# Editing an antibody against an HTH-like domain

The target is an HTH-like domain-containing protein from Thalassospira marina, possibly just one domain of it.

Target sequence: MNERDLVNVLNEMYEGAASGEAAVMVHLFGIKYANQIKAADTSPSRLAKLSNVPDSYGVEINKGVNLSKFVSVK

Starting antibody Fv, heavy (HC) and light (LC) variable domains: VH: EVHLVESGGGLVQPGRSLRLSCAASGFTFSVKEMHWVRQAPGKGLEWVSDISNNGYYIGYADSVKGRFTVSRDNAKNSLYLQMNSLRGEDTAIYYCAKLRVEPFRPPSKFFDVWGQGTTVTVSS VL: DIQMTQSPILLSASVGDRVTITCRASQSIDSNLNWYQQRTNGSPRLLIYAASNLYSGVPSRFSGSGSGTDFTLTINSLQPDDEADYYCQQSGSNYPFTFGAGTRLEIK

Here is the predicted structure of the unmutated complex.
């Protein structure tokens, strides 16, 4: 997956989130796609800037990436 | 209900310009990647251009590069194709298409919604 | 660009037949292959995405298979409304998304 693919997935997960779960879905994105983010020429900060999530959600993506060492998505 | 409606086609002479529009409704247009695909009379589908949600990524087929410009106005839920220096080989039905992304197992992409098309005829 | 080679170009069959259409990618696209139907004077419509997933509202007589470079669309028990052009499309990470040249299916 490249940066453009990751932006498309992030937008889909963010827009599809149930009420009150937007940040949760961004965390899940970081957990689920941690390896793809590391393999792509990109960063959590850049993915947030290119997407429709708030720019501050780069931190939330990074938290998900860090959590991926300890948890996985069901 | 999701709809895409193209407009702006017509009969024009070679060397002239046209601007196509695609009006979107029923979904959050600003988060979706959009594509233009054309079909010459009796021929197959040919990809023409794409534009990402915010316009950061834009692509063109070699056959139209330098002559066509894709753009979007997310506030108006509209996609545009500016077609300059039109040639006979640009004669086609032009479709806009919405990219859908399935984010899990594994992620996949496809055109789930197409417009009805607008016809461009370039003839002397 | 990834080239998609579709065969046959023209297919003629009878109602009730089982038909197959093949699509080959110039390089591996994993399962990133979609199938579209276009009836005369109609817009394309999605049948199958990600090689084998039936899109919502598409009859179960349509199925897709394959991965890597070789893919097949199968129509079981052909119906008159299946007379159309069929296109495969790769939608992997390699832009542009490219189409096969199409297969025209005629009902005898």
């Amino acid at each position: 997956m490249n940066e453009r693919d990751l932006v498309n997935v992030l937008n889909e997960m963010y827009e599809g989130a149930a009420s009150g779960e937007a940040a949760v879905m961004v965390h899940l994105f970081g957990i689920k796609y941690a390896n793809q983010i590391k393999a792509a020429d990109t960063s959590p900060s850049r993915l947030a800037k290119l997407s429709n999530v708030p720019d501050s959600y780069g931190v939330e993506i990074n938290k998900g990436v860090n959590l991926s060492k300890f948890v996985s998505v069901k | 209900e999701v709809h895409l409606v193209e407009s702006g086609g017509g009969l024009v002479q070679p060397g002239r310009s046209l601007r196509l529009s695609c009006a979107a409704s029923g979904f959050t247009f600003s988060v979706k990647e959009m594509h233009w695909v054309r079909q010459a009379p009796g021929k197959g589908l040919e990809w023409v251009s794409d534009i990402s949600n915010n316009g950061y990524y834009i692509g063109y087929a070699d056959s139209v590069k330098g002559r066509f410009t894709v753009s979007r106005d997310n506030a108006k839920n509209s996609l545009y194709l500016q077609m300059n220096s039109l040639r006979g080989e640009d004669t086609a039905i032009y479709y806009c298409a919405k990219l859908r992304v399935e984010p899990f197992r594994p992620p996949s992409k496809f055109f789930d919604v197409w417009g009805q098309g607008t016809t461009v005829t370039v003839s002397s | 660009d990834i080239q998609m080679t579709q065969s046959p170009i023209l297919l003629s069959a009878s109602v009730g037949d089982r038909v197959t259409i093949t699509c080959r990618a110039s390089q591996s696209i994993d399962s990133n292959l979609n199938w579209y139907q276009q009836r005369t004077n109609g817009s394309p419509r999605l049948l199958i995405y990600a090689a084998s997933n039936l899109y919502s509202g598409v009859p179960s007589r349509f199925s897709g298979s394959g991965s890597g470079t070789d893919f097949t669309l199968t129509i079981n028990s052909l119906q008159p409304d299946d007379e159309a052009d069929y296109y495969c499309q790769q939608s992997g990470s390699n832009y542009p998304f490219t189409f096969g040249a199409g297969t025209r299916l005629e009902i005898k």

The site is mostly helical, spanning Met1 to Glu15, Lys32 to Gln36 and Arg46 to Asn52. Antibody residues carry HC or LC, unprefixed residues are the target's, and numbering runs sequentially along each chain. All structures and outcomes come from calculation, not experiment. Each round edits the incumbent, the best design so far.

## Round 1: glycine in place of HC Asn54, tyrosine in place of LC Gly92

What follows from trimming CDR-H2 and enlarging CDR-L3?

Prediction: Binding is essentially unchanged in the model. Glycine gives up the hydrogen bond to the Leu50 backbone, tyrosine finds no lasting partner, and LC Ser93 releases Asp5. The starting design stays.

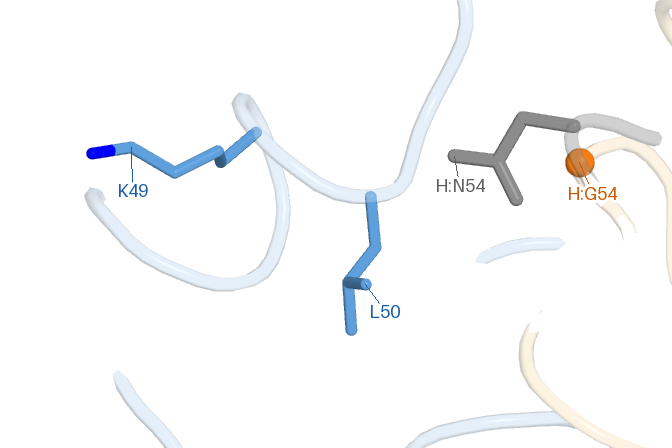
Glycine in place of HC Asn54 near Lys49 and Leu50, with old side chains gray, new orange and target residues blue. In every panel, a dashed line is a polar contact in that particular model; the description keeps to bonds found in a majority of the models.

## Round 2: tyrosine in place of HC Lys32, glutamine in place of HC Asn53

Do larger side chains suit CDR-H1 and CDR-H2?

Prediction: The calculation has no preference. Tyrosine rests against Glu12, replacing a salt bridge, while glutamine hydrogen-bonds to Asn8 instead of Leu50 and Asn52. Neither is kept.

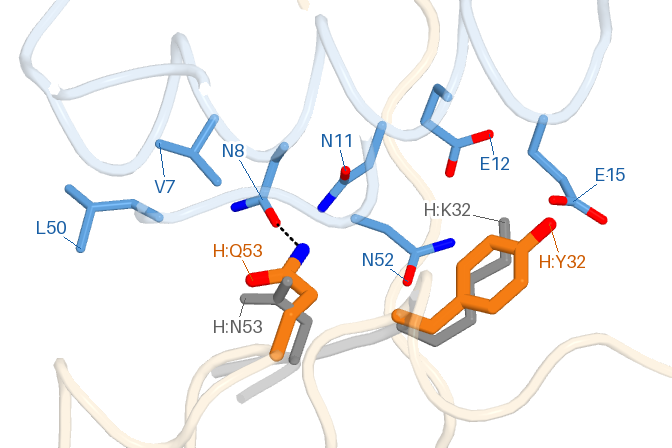
HC Tyr32 and HC Gln53 with Asn8, Glu12 and Asn52.

## Round 3: lysine in place of HC Arg100, isoleucine in place of HC Arg105, threonine in place of LC Ser93

What happens when CDR-H3 sheds two arginines and CDR-L3 gains a methyl?

Prediction: The edits are expected to enhance affinity, and all enter the incumbent. Neither arginine had a steady partner. Lysine forms a salt bridge with Glu12, isoleucine stays unengaged, and threonine preserves the Asp5 hydrogen bond. The new charge pair may explain the gain, but no edit is tested alone.

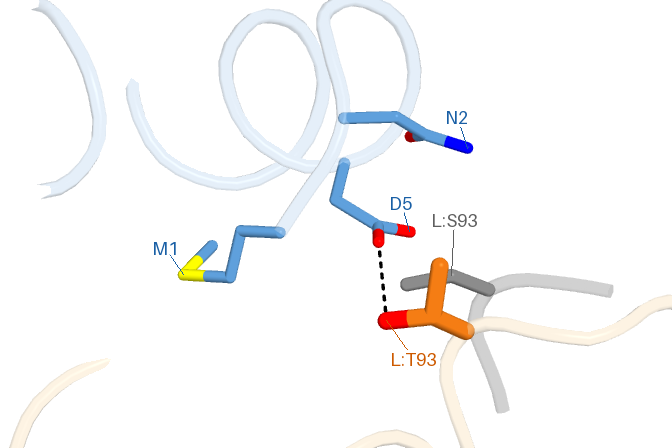
LC Thr93 with Met1, Asn2 and Asp5.

## Round 4: phenylalanine in place of both HC Glu33 and HC Val101, methionine in place of HC Asn53

How does added hydrophobic bulk fare across the heavy-chain loops?

Prediction: The calculation strongly disfavors it, so the incumbent stands. HC Phe33 lies against Arg4 and Asn8 without glutamate's salt bridge or hydrogen bond. Methionine trades hydrogen bonds for contact with Val7 and Asn11, and HC Phe101 shifts from Asn8 and Glu12 toward Met1 and Asp5. Covering polar groups without pairing them is a plausible cost.

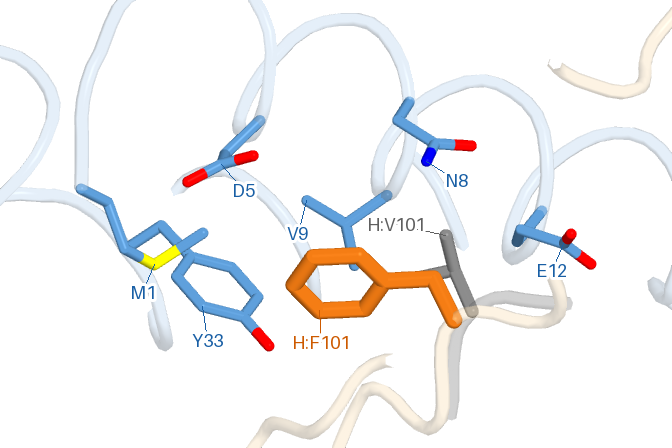
HC Phe101 with Met1, Asp5 and Val9.

## Round 5: leucine in place of HC Phe104, proline in place of HC Ser108

How does a leaner, stiffer CDR-H3 do?

Prediction: The pair is predicted to stabilize the complex and carries forward. Phenylalanine's contacts with Met13, Met25 and Lys32 give way to a backbone hydrogen bond to Tyr33. The HC Pro103 backbone now bonds to Lys32, which HC Ile105 also meets. The new proline, like the serine, has no steady partner but may help shape the loop.

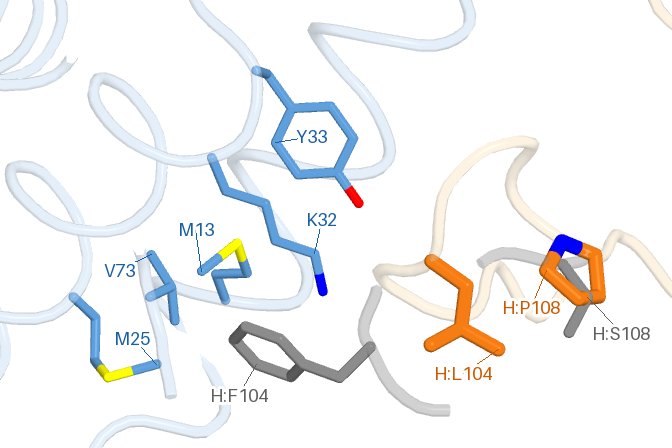
HC Leu104 and HC Pro108 with Met13, Lys32 and Tyr33.

## Round 6: alanine in place of HC Val31, isoleucine in place of HC Glu102

What comes of shrinking CDR-H1 and removing a CDR-H3 acid?

Prediction: Predicted binding is stronger, and both edits join the incumbent. Alanine keeps valine's contacts with Asn11, Glu15 and Asn52 and adds a backbone hydrogen bond to Asn11, to which HC Asn53 also switches from Asn52. Glutamate only grazed Val9, and isoleucine has no steady contact. A closer approach could help, as could less negative charge near an acidic helix.

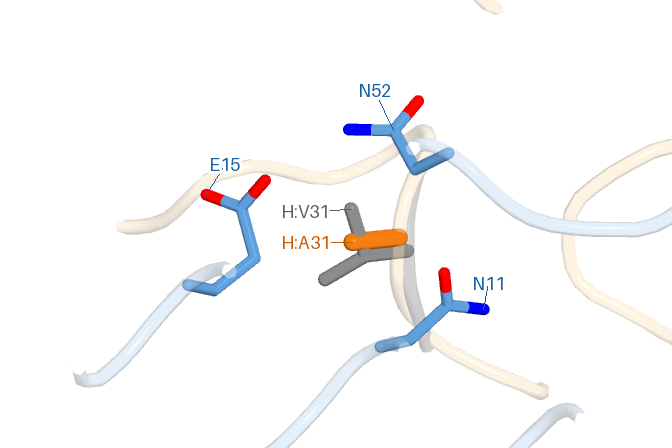
HC Ala31 with Asn11, Glu15 and Asn52.

## Round 7: leucine in place of HC Val101, methionine in place of HC Ile105

Does the shape of these CDR-H3 side chains matter?

Prediction: Expected affinity holds level, and the incumbent remains. Leucine keeps Asn8 and the backbone bond to Glu12 but leaves Val9. Methionine covers Lys32, Tyr33 and Gln36 as isoleucine does.

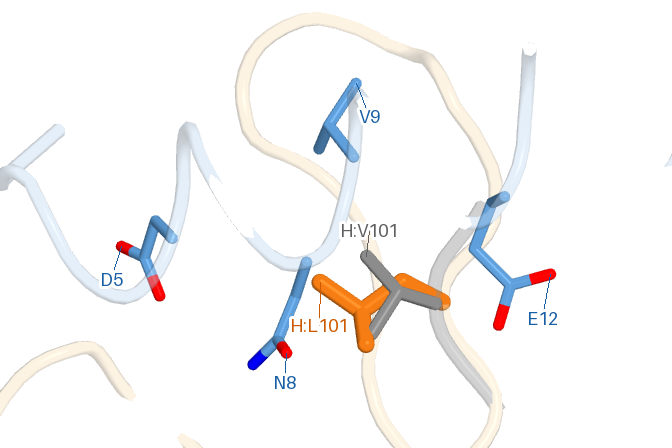
HC Leu101 with Asn8, Val9 and Glu12.

## Round 8: tyrosine in place of HC Asn53, glutamate in place of HC Tyr56

What if CDR-H2 moves a ring and gains an acid?

Prediction: This design is less likely to bind, by the model, and is dropped. Tyrosine bonds to the backbone from Leu50 to Asn52, yet HC positions 31 and 53 both lose Asn11. Glutamate loses the Arg46 hydrogen bond and only brushes Leu50. The new ring may displace CDR-H1, though the two edits' effects cannot be separated.

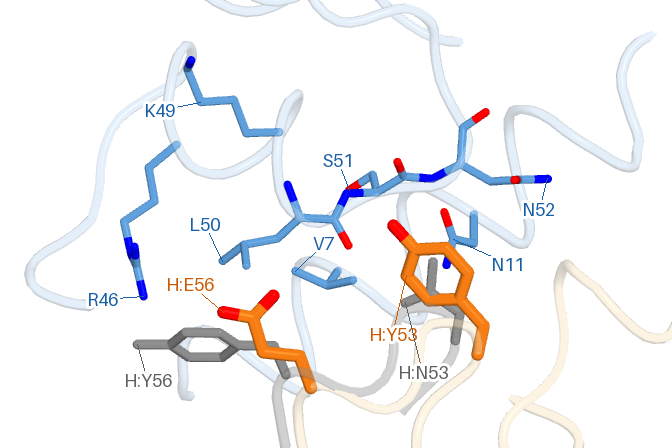
HC Tyr53 and HC Glu56 with Asn11, Arg46 and Leu50.

## Round 9: histidine in place of HC Ser30, aspartate in place of HC Asn54

Do other polar groups suit CDR-H1 and CDR-H2?

Prediction: The calculation is indifferent, leaving the incumbent in place. Histidine inherits the Asn52 hydrogen bond. Aspartate, lacking a side-chain donor, loses the Leu50 backbone bond.

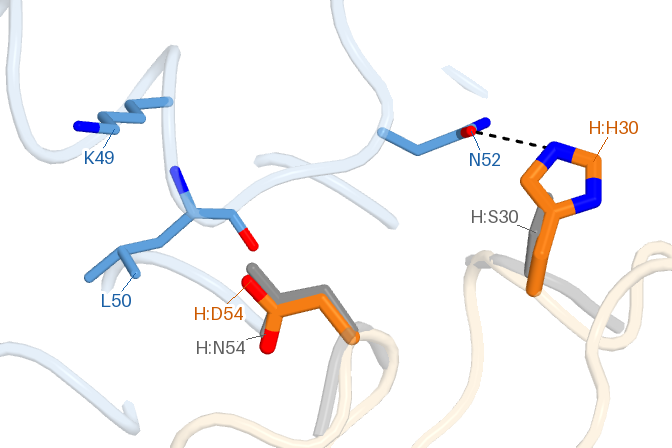
HC His30 and HC Asp54 with Leu50 and Asn52.

## Round 10: asparagine in place of HC Thr28, threonine in place of HC Ser30

Is CDR-H1 sensitive to conservative swaps?

Prediction: Modelled stability is similar, and neither edit is kept. The hydrogen bonds to Glu15 and Asn52 persist. Threonine adds a backbone bond to Asn52, while HC Asn53 turns there from Asn11.

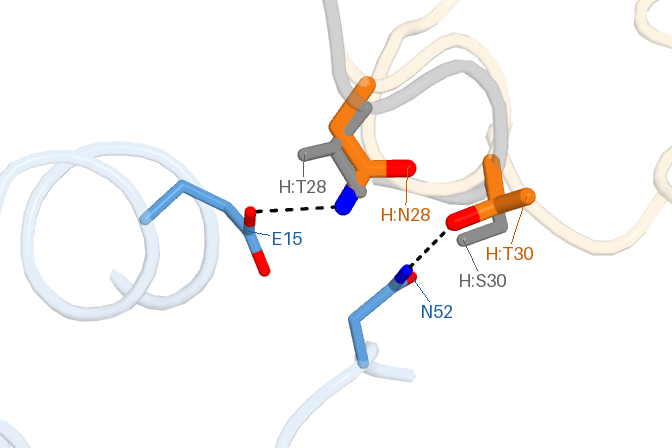
HC Asn28 and HC Thr30 with Glu15 and Asn52.

## Round 11: aspartate in place of HC Tyr56, asparagine in place of LC Thr93, leucine in place of LC Tyr95

What happens when CDR-H2 and CDR-L3 lose hydroxyls?

Prediction: Predicted binding is comparable, so the incumbent stays. Hydrogen bonds from these positions to Arg46, Asp5 and Arg4 disappear, though aspartate still meets Leu50 and HC Asn54 bonds to the Ser51 backbone. The contacts don't explain this tolerance.

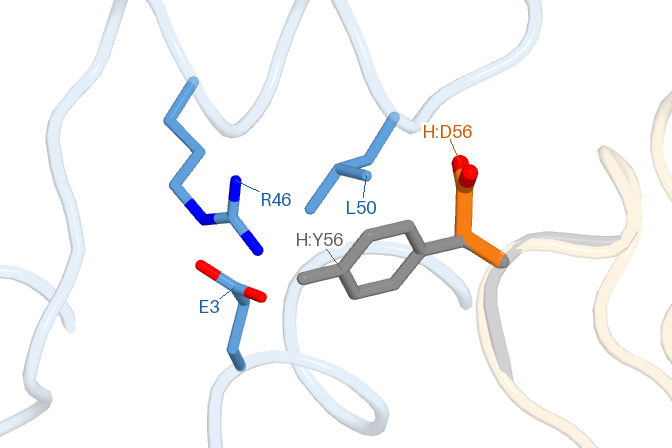
HC Asp56 with Arg46 and Leu50.

## Round 12: serine in place of HC Asn53, histidine in place of HC Tyr56, phenylalanine in place of LC Tyr95

How do smaller relatives perform?

Prediction: The calculation finds a tie, and none is adopted. Serine keeps Asn11 but releases Leu50, and histidine reproduces tyrosine's Arg46 and Leu50 contacts. Phenylalanine, lacking the hydroxyl, hardly reaches Arg4.

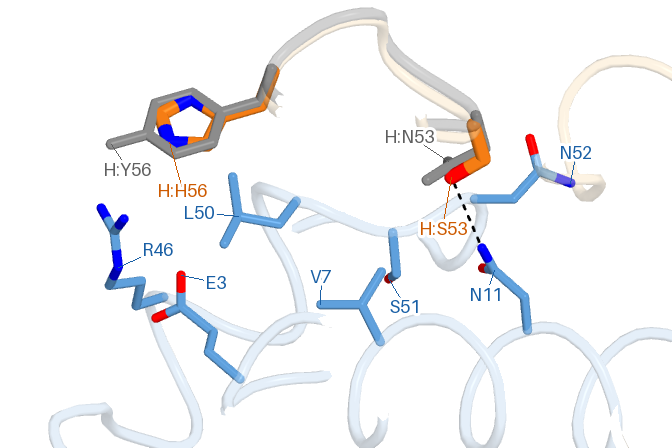
HC Ser53 and HC His56 with Asn11, Arg46 and Leu50.

## Round 13: aspartate in place of HC Ser52, glycine in place of HC Asn54, serine in place of LC Asn32

What does a more acidic CDR-H2 do alongside a trimmed CDR-L1?

Prediction: Expected affinity is steady, and the incumbent holds. Aspartate, like serine, merely skims Arg4 without pairing. Glycine leaves Leu50, and LC position 32 remains unengaged.

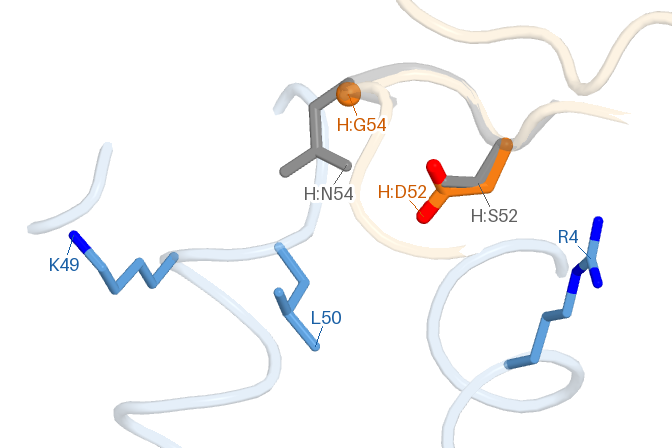
HC Asp52 and HC Gly54 with Arg4 and Leu50.

## Round 14: asparagine in place of HC Asp50, glycine in place of HC Asn53

What if CDR-H2 loses a charge and a side chain?

Prediction: The model sees little difference, and the incumbent continues. Position 50 loses its Arg4 salt bridge, and glycine abandons Asn11 and Leu50. HC Glu33 still pairs with Arg4 and the LC Thr93 backbone now bonds to it, perhaps compensating.

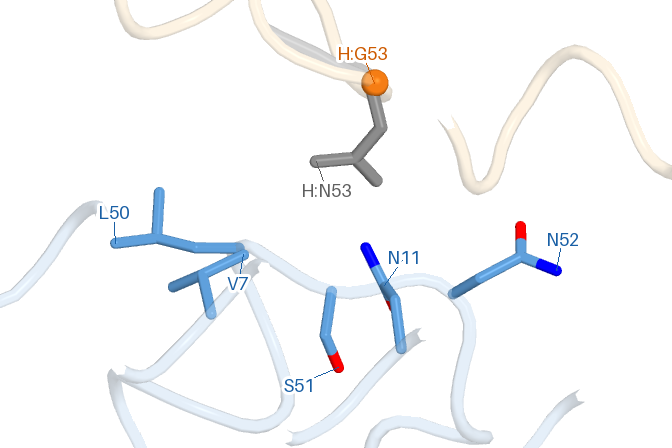
HC Gly53 with Asn11 and Leu50.

## Round 15: glycine in place of HC Asn54, aspartate in place of LC Tyr95

How does an acid in CDR-L3 fare with a trimmed CDR-H2?

Prediction: Computed binding is about the same, so neither carries forward. Aspartate replaces tyrosine's hydrogen bond and ring contact with a salt bridge to Arg4, which already has acidic partners. Glycine again releases Leu50.

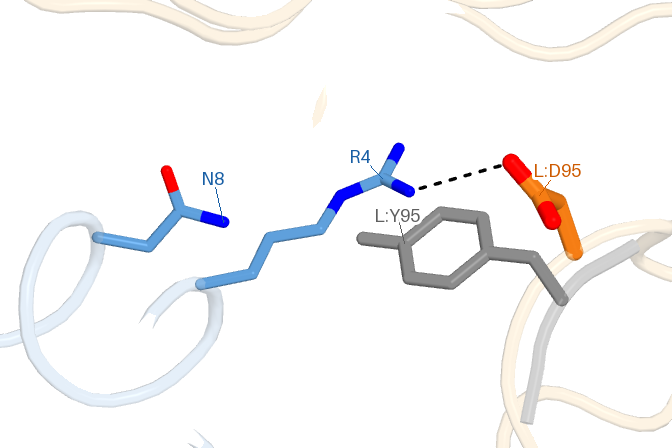
LC Asp95 with Arg4 and Asn8.

## Round 16: valine in place of HC Ser30, arginine in place of LC Tyr95

And a base there, with a less polar CDR-H1?

Prediction: The pair is neither favored nor disfavored by the calculation, and is set aside. Valine cannot keep serine's Asn52 hydrogen bond, and arginine lies against Arg4 despite their like charges. LC position 95 appears permissive.

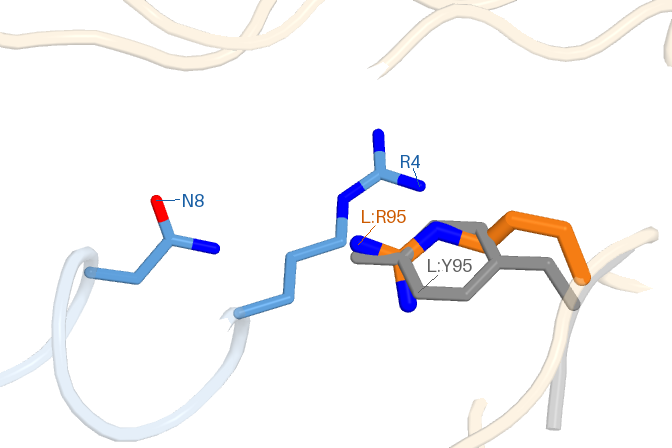
LC Arg95 with Arg4 and Asn8.

## Round 17: valine in place of HC Tyr56, serine in place of HC Leu104

Does size matter at these CDR-H2 and CDR-H3 positions?

Prediction: Modelled affinity hardly moves, and the incumbent stays. Valine retains Leu50 but loses Arg46. Serine keeps the Tyr33 hydrogen bond, which runs through the backbone and so needs no particular side chain.

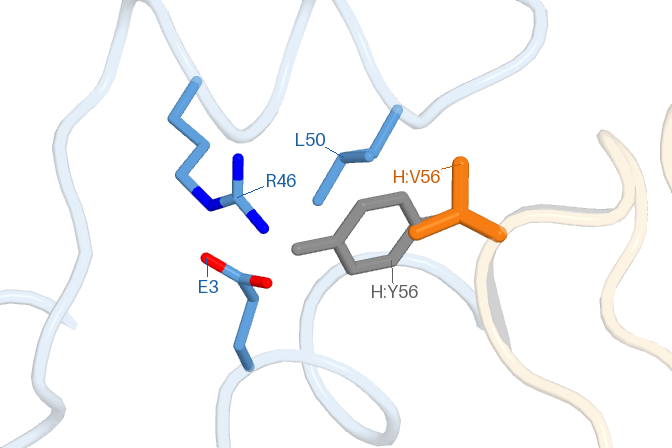
HC Val56 with Arg46 and Leu50.

## Round 18: glycine in place of both HC Asn54 and LC Asp30

What do glycines in CDR-H2 and CDR-L1 bring?

Prediction: The complex is predicted to be similarly stable, and neither is kept. LC position 30 has no steady partner either way, and losing the Leu50 bond again carries no evident cost.

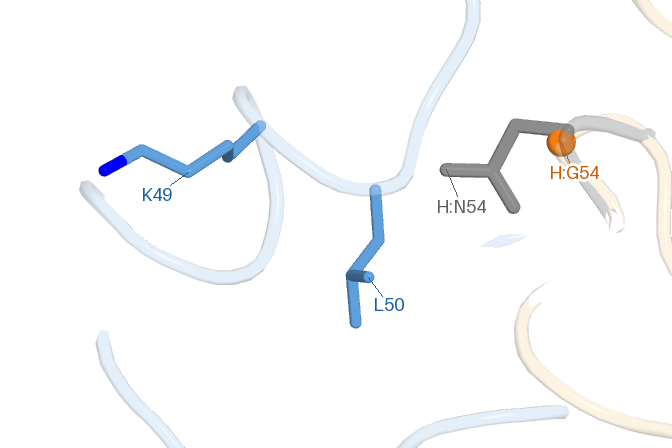
HC Gly54 with Lys49 and Leu50.

## The resulting design

The best design combines the edits of rounds 3, 5 and 6. The calculation strongly favors it over the start and models its interface with confidence.

Final sequence: VH: EVHLVESGGGLVQPGRSLRLSCAASGFTFSAKEMHWVRQAPGKGLEWVSDISNNGYYIGYADSVKGRFTVSRDNAKNSLYLQMNSLRGEDTAIYYCAKLKVIPLIPPPKFFDVWGQGTTVTVSS VL: DIQMTQSPILLSASVGDRVTITCRASQSIDSNLNWYQQRTNGSPRLLIYAASNLYSGVPSRFSGSGSGTDFTLTINSLQPDDEADYYCQQSGTNYPFTFGAGTRLEIK

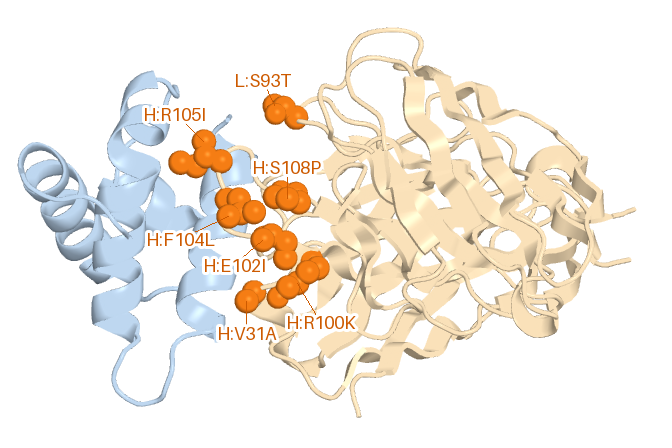
The final complex, target pale blue and antibody pale orange, with changed side chains as orange spheres.

## What this target wants

The predictions favor charge matching along the target's first helix: an acid at HC position 33 for Arg4, and lysines at HC positions 100 and 109 for Glu12 and Asp5, although HC Lys109 is never varied. They also favor small HC Ala31 beside Asn11, medium hydrophobic side chains at HC positions 101 and 105, and a CDR-H3 backbone that bonds to Lys32 and Tyr33. Because edits come in groups, individual credit remains an inference.

HC positions 30 and 54 and LC position 95 accept varied chemistry, and extra polar contacts do not guarantee a predicted gain. The predictions discourage replacing HC Glu33 with a ring while adding hydrophobic bulk nearby, and combining tyrosine at HC position 53 with glutamate at HC position 56.